The target is a bacterial DUF2442 domain-containing protein.

Target sequence: MIRVIEARYISGYTLWLRFNDGMEGEVDLAADLEGEVFEPLRDLGVFRSFELHPELHTVVWPNGADFAPEFLRERVRVHA

Starting antibody Fv, numbered sequentially along each chain: VH: DVQLQESGPGLVKPSQSLSLTCSVTGYSITSLYAWNWIRQFPGNKLEWMGYIIFNGSTEYNPSLKNRVSITRDTSKNQFFLKLNSVTAEDTARYYCTRISTYESYWGQGTLVTVSA VL: DIVMTQSQKFMSTSVGDRVSITCKASQNVYDYVAWYQQKPGQSPKLLIYSASNRYTGVPDRFTGSGSGTDFTLTINNMKSEDLADYFCQQEYSLPLTFGAGTKLELK

All structures and outcomes here come from computational prediction, and none has been tested by experiment.

## Trial 1: VL 31

Q: What does VL D31Y, in CDR-L1, do to the starting design?

A: It is predicted to diminish binding greatly. The aspartate forms a salt bridge with target R42, which neutral, bulky tyrosine cannot replace. The variant has no reliable modelled placement, so the effects of charge and size cannot be separated.

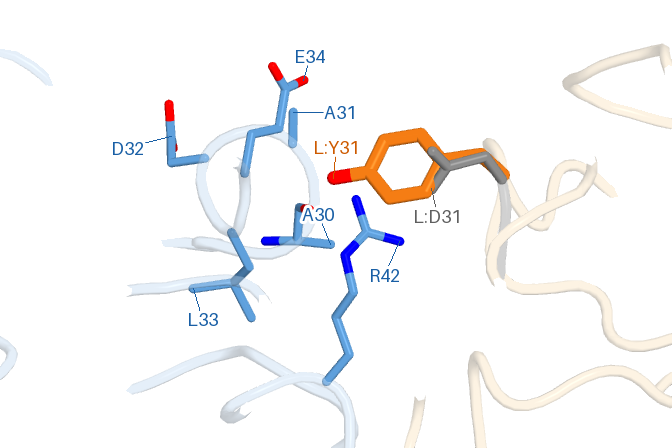
VL D31Y overlaid on the earlier pose near target E34 and R42, with the old side chain gray, the new one orange and target residues blue. Only one of the repeated predictions is pictured each time, with dashes for its possible hydrogen bonds; the text follows the consensus of the predictions, so the two can differ.

## Trial 2: VL 92

Q: How does VL Y92L, in CDR-L3, fare?

A: It is computed to be highly unfavorable. The tyrosine packs against target Y13 and A30 and hydrogen-bonds to target D28. Leucine has neither ring nor hydroxyl, a plausible reason why no dependable pose emerges.

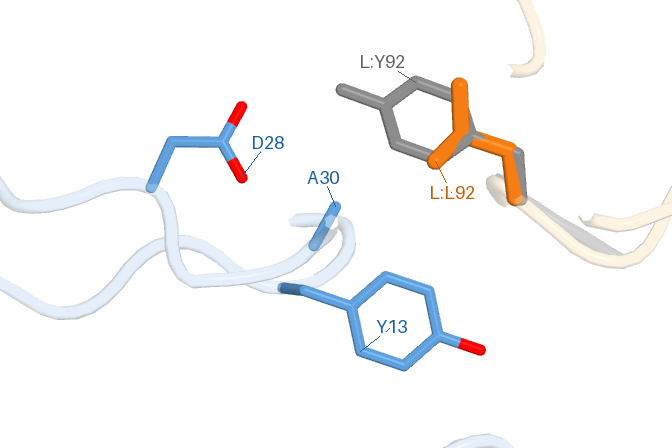
VL Y92L overlaid on the earlier pose, with target Y13, D28 and A30.

## Trial 3: VH 32, VH 99 and VL 50

Q: What comes of VH L32F + VH I99L + VL S50D?

A: The variant is predicted to bind far more weakly. Beforehand, VH L32 rests on target V46, VH I99 grazes target D43, and VL S50 hydrogen-bonds to target E39. Aspartate might repel that glutamate, but the new pose is uncertain and no single edit can be blamed.

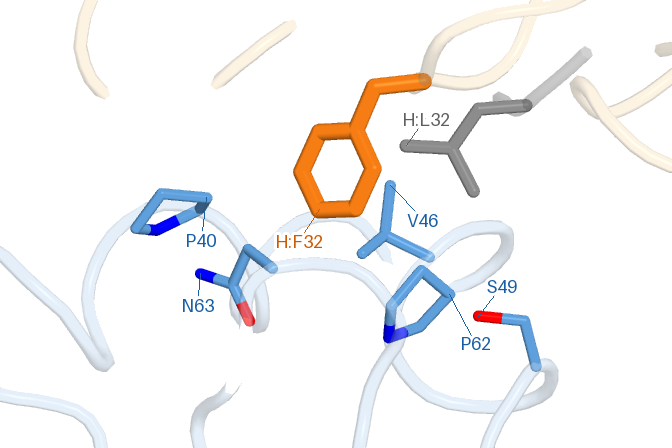
VH L32F with target P40, V46, S49 and P62.

## Trial 4: VH 32

Q: What about VH L32N alone, in CDR-H1?

A: This edit is predicted to diminish binding. Leucine offers target V46 a nonpolar partner, and the similarly sized but polar asparagine probably suits it less. The variant cannot be placed with confidence.

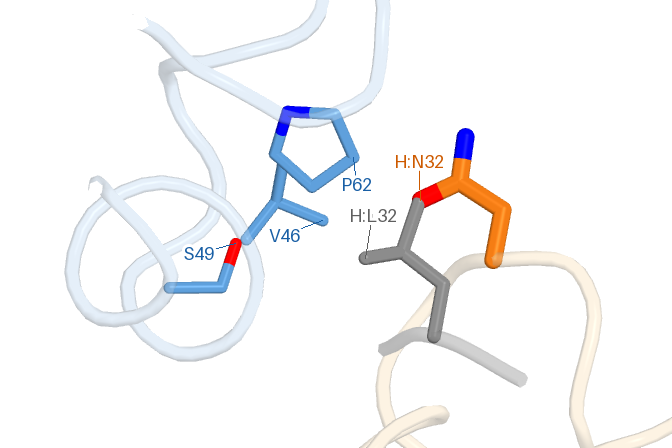
VH L32N with target V46, S49 and P62.

## Trial 5: VL 32

Q: How does the design respond to VL Y32N, in CDR-L1?

A: It is predicted to bind much more weakly. The tyrosine lies against target Y13, A30 and R42 and hydrogen-bonds to the A30 backbone. Asparagine is probably too small to span these residues, though there is no trustworthy pose to confirm it.

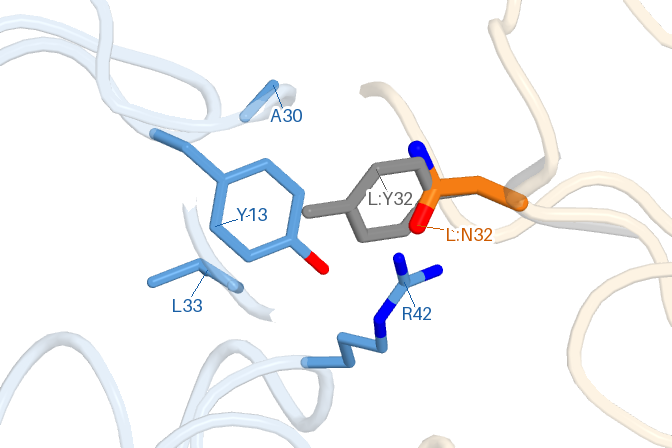
VL Y32N overlaid on the earlier pose, with target Y13, A30 and R42.

## Trial 6: VL 50

Q: What follows from VL S50K, in CDR-L2?

A: The change is computed to be strongly unfavorable. Serine hydrogen-bonds to target E39, and lysine could in principle pair with that acid. Yet no settled binding mode appears, and the contacts leave the cause open.

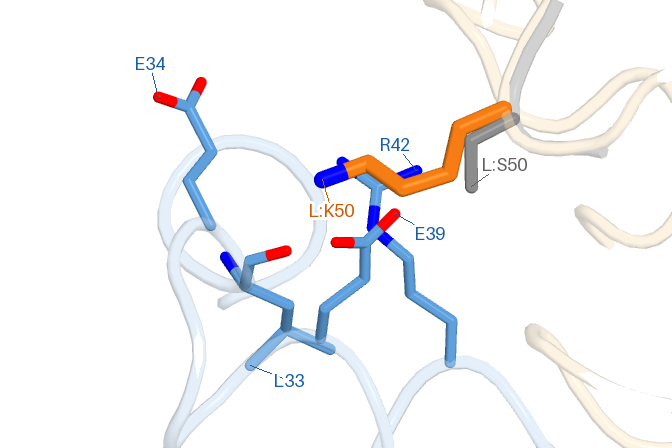
VL S50K overlaid on the earlier pose, with target E34, E39 and R42.

## Trial 7: VH 102, VL 30 and VL 93

Q: What is the effect of VH Y102S + VL Y30R + VL S93D?

A: Together they are predicted to boost binding, and all three enter the working design. VL Y30 lay against target A30 and A31; arginine keeps the A30 contact and adds a salt bridge to target D28. VL S93 had no lasting contact, whereas aspartate sits against target G12 and hydrogen-bonds to its backbone. In CDR-H3, VH Y102 covered target E39 and P40, while serine only brushes E39.

Elsewhere, the VH A34 backbone gains a hydrogen bond to target D43, VH I53 meets target G45, and VH F54 reaches target P62. VH Y33 leaves target V46, and VL Y92 leaves target A30. The new polar pairings may outweigh the lost packing, but the credit belongs to the set.

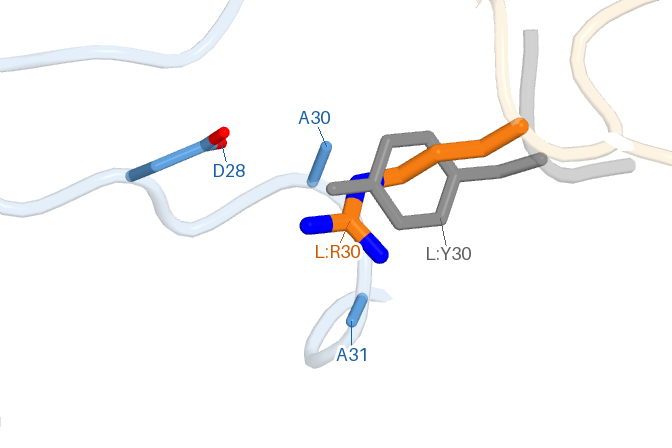
VL Y30R with target D28, A30 and A31.

## Trial 8: VH 53

Q: How does VH I53T, in CDR-H2, compare with the working design?

A: It is computed to be favorable and is carried forward. Both side chains pack against target G45, so the contacts do not explain the gain. A smaller, more polar residue may sit more comfortably beside the backbone that glycine leaves exposed.

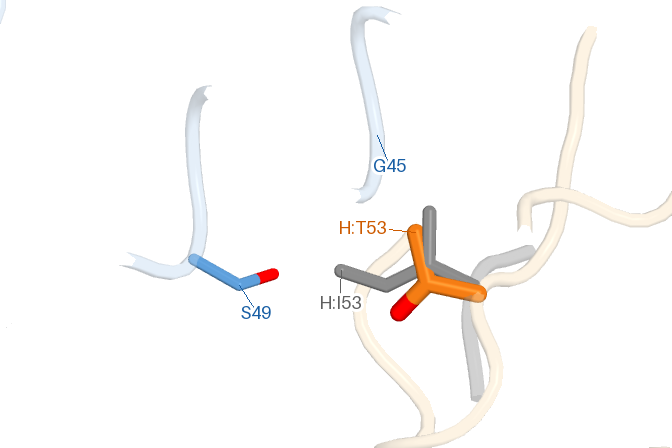
VH I53T with target G45 and S49.

## Trial 9: VL 50

Q: What does VL S50R do?

A: The variant is predicted to bind more tightly and becomes the working design. By now the serine hydrogen-bonds to target R42. Arginine instead packs against R42, bringing two positive charges close, while VH T101 loses its packing on R42 and VL Y32 loses a hydrogen bond to it.

The flat guanidinium groups of arginines can stack despite their charge, which lysine cannot mimic. That might explain the contrast with VL S50K, although that edit was made in a different background.

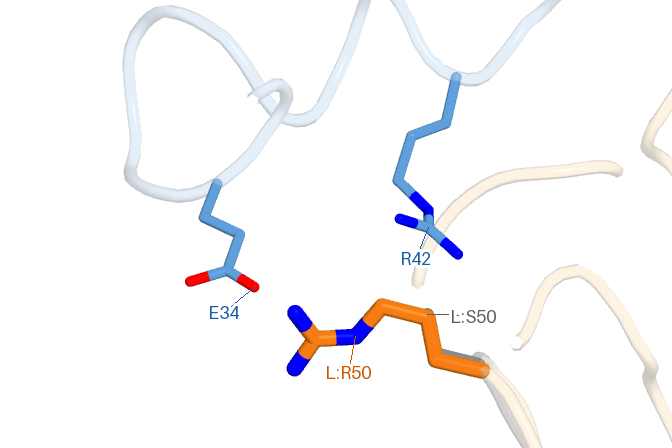
VL S50R with target E34 and R42.

## Trial 10: VH 33

Q: What happens with VH Y33H, in CDR-H1?

A: It is predicted to diminish binding sharply. In the working design, tyrosine packs on target P40 and D43; histidine only skims target D43 and V46. A backbone hydrogen bond between VH S102 and target E39 disappears, and VL E91 comes near the like-charged D43. New contacts from VH T101 to target R42 and VL D93 to target S11 apparently do not compensate for the smaller ring.

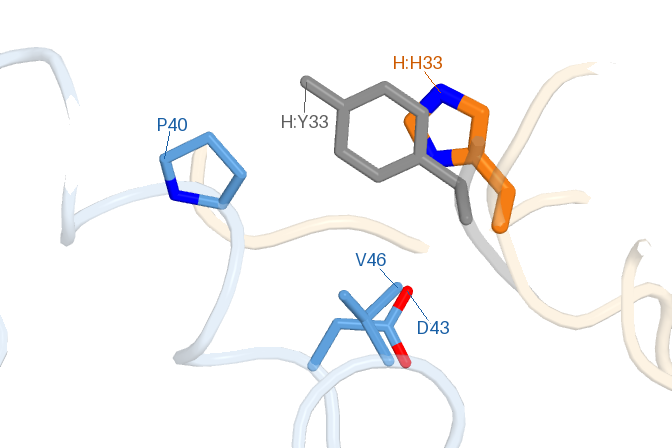
VH Y33H with target P40, D43 and V46.

## Trial 11: VH 33

Q: And VH Y33G, at the same position?

A: It is computed to be very unfavorable. Glycine gives up the packing on target P40 and D43, staying only marginally in touch with D43 and V46. VH T101 gains contact with target E39, but the backbone hydrogen bonds from VH A34 to D43 and VH S102 to E39 both go. The two trials suggest that tyrosine also steadies nearby contacts.

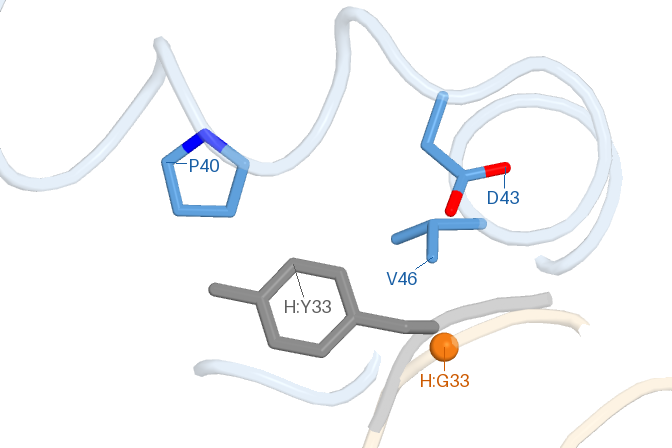
VH Y33G with target P40, D43 and V46.

## Trial 12: VH 101

Q: How does VH T101L, in CDR-H3, turn out?

A: The variant is predicted to bind far more weakly. Threonine lightly touches target E39, P40 and D43. Leucine packs on target R42 instead, and the hydrogen bond from VH S102 to E39 is lost. A larger nonpolar group may displace the loop from this charged patch.

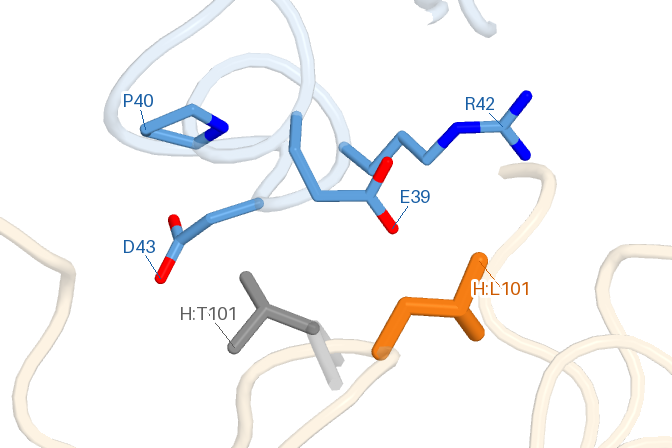
VH T101L with target E39, P40, R42 and D43.

## Trial 13: VL 94

Q: What results from VL L94W, in CDR-L3?

A: It is predicted to diminish binding substantially. Tryptophan keeps leucine's contact with target L44 and extends to target R48. VH T101 also picks up target R42 and VL D93 target S11, but VH S102 again loses its bond to target E39. The large ring may shift the fit, so more contact need not mean a better interface.

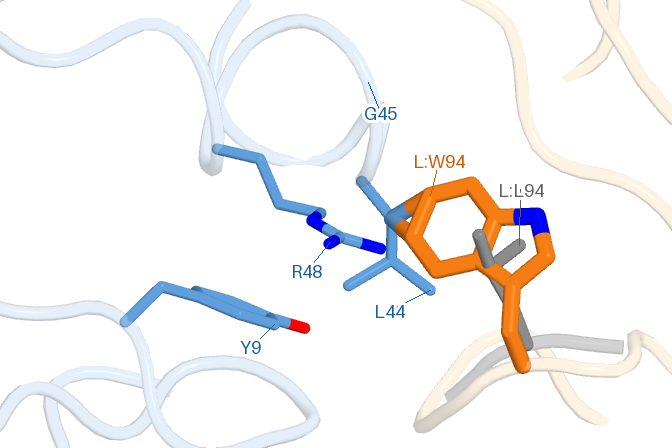
VL L94W with target Y9, L44, G45 and R48.

## Trial 14: VL 31

Q: Where does VL D31L leave the design?

A: Predicted binding is essentially unchanged, and the working design keeps aspartate. Leucine gives up the salt bridge to target R42 and makes no steady contact, so the bridge appears dispensable here. The earlier result with VL D31Y may reflect tyrosine's bulk, or a starting design that relied more on that bridge.

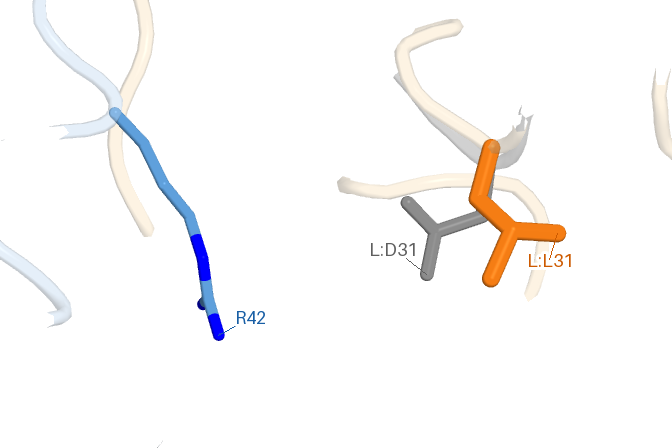
VL D31L with target R42.

## Trial 15: VH 54

Q: What does VH F54I, in CDR-H2, bring?

A: It is computed to be strongly unfavorable. Phenylalanine spans target S49 and P62, whereas isoleucine holds only P62. VH Y33 moves from target P40 and D43 to V46, and VH A34 loses its bond to D43, though VH L32 gains target P62 and VH T101 gains target R42. The flat ring seems to help keep neighboring CDR-H1 in position.

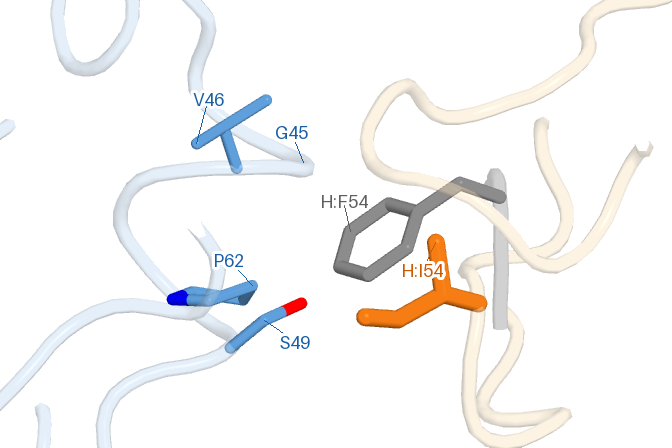
VH F54I with target G45, V46, S49 and P62.

## Trial 16: VH 55

Q: How does VH N55S, in CDR-H2, perform?

A: It is computed to be about neutral and is not kept. Asparagine just reaches target S49, and serine has no consistent contact, suggesting that this peripheral position contributes little.

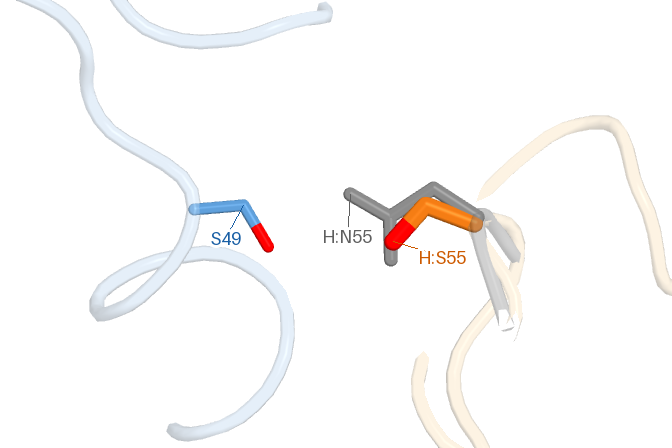
VH N55S with target S49.

## The resulting design

The best design carries VH I53T + VH Y102S + VL Y30R + VL S50R + VL S93D. It is predicted to bind far more tightly than the start, with a confidently modelled interface.

Final sequences: VH: DVQLQESGPGLVKPSQSLSLTCSVTGYSITSLYAWNWIRQFPGNKLEWMGYITFNGSTEYNPSLKNRVSITRDTSKNQFFLKLNSVTAEDTARYYCTRISTSESYWGQGTLVTVSA VL: DIVMTQSQKFMSTSVGDRVSITCKASQNVRDYVAWYQQKPGQSPKLLIYRASNRYTGVPDRFTGSGSGTDFTLTINNMKSEDLADYFCQQEYDLPLTFGAGTKLELK

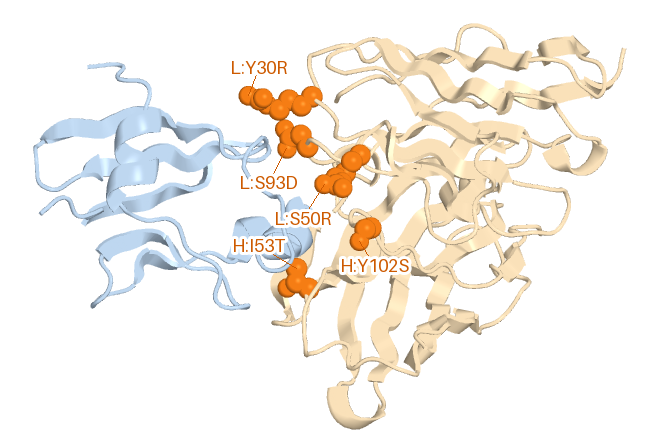
The whole final complex, with the target pale blue, the binder pale orange and side chains that differ from the start as orange spheres.

## What this target wants

The predictions favor aromatic side chains at four positions: tyrosines at VL 32 and VL 92 around target Y13, tyrosine at VH 33 over target P40 and D43, and phenylalanine at VH 54 across target S49 and P62. Leucines suit VH 32 and VL 94, facing target V46 and L44, and compact threonines suit VH 53 and VH 101.

Among polar contacts, they favor VL R30 pairing with target D28 and VL D93 bonding to the target G12 backbone, supported only as a set with VH S102. Arginine at VL 50 is favored against target R42 despite the shared charge. The salt bridge from VH E59 to target R48 persists but was never varied, while VL 31 tolerates leucine and VH 55 serine.

The predictions argue against replacing the four aromatics with smaller residues, adding bulk at VH 101 or VL 94, and, at least in the starting design, using asparagine at VH 32, tyrosine at VL 31 or lysine at VL 50. They also favor preserving the hydrogen bonds from VH A34 to target D43 and VH S102 to target E39, since every large predicted loss after Trial 9 breaks at least one.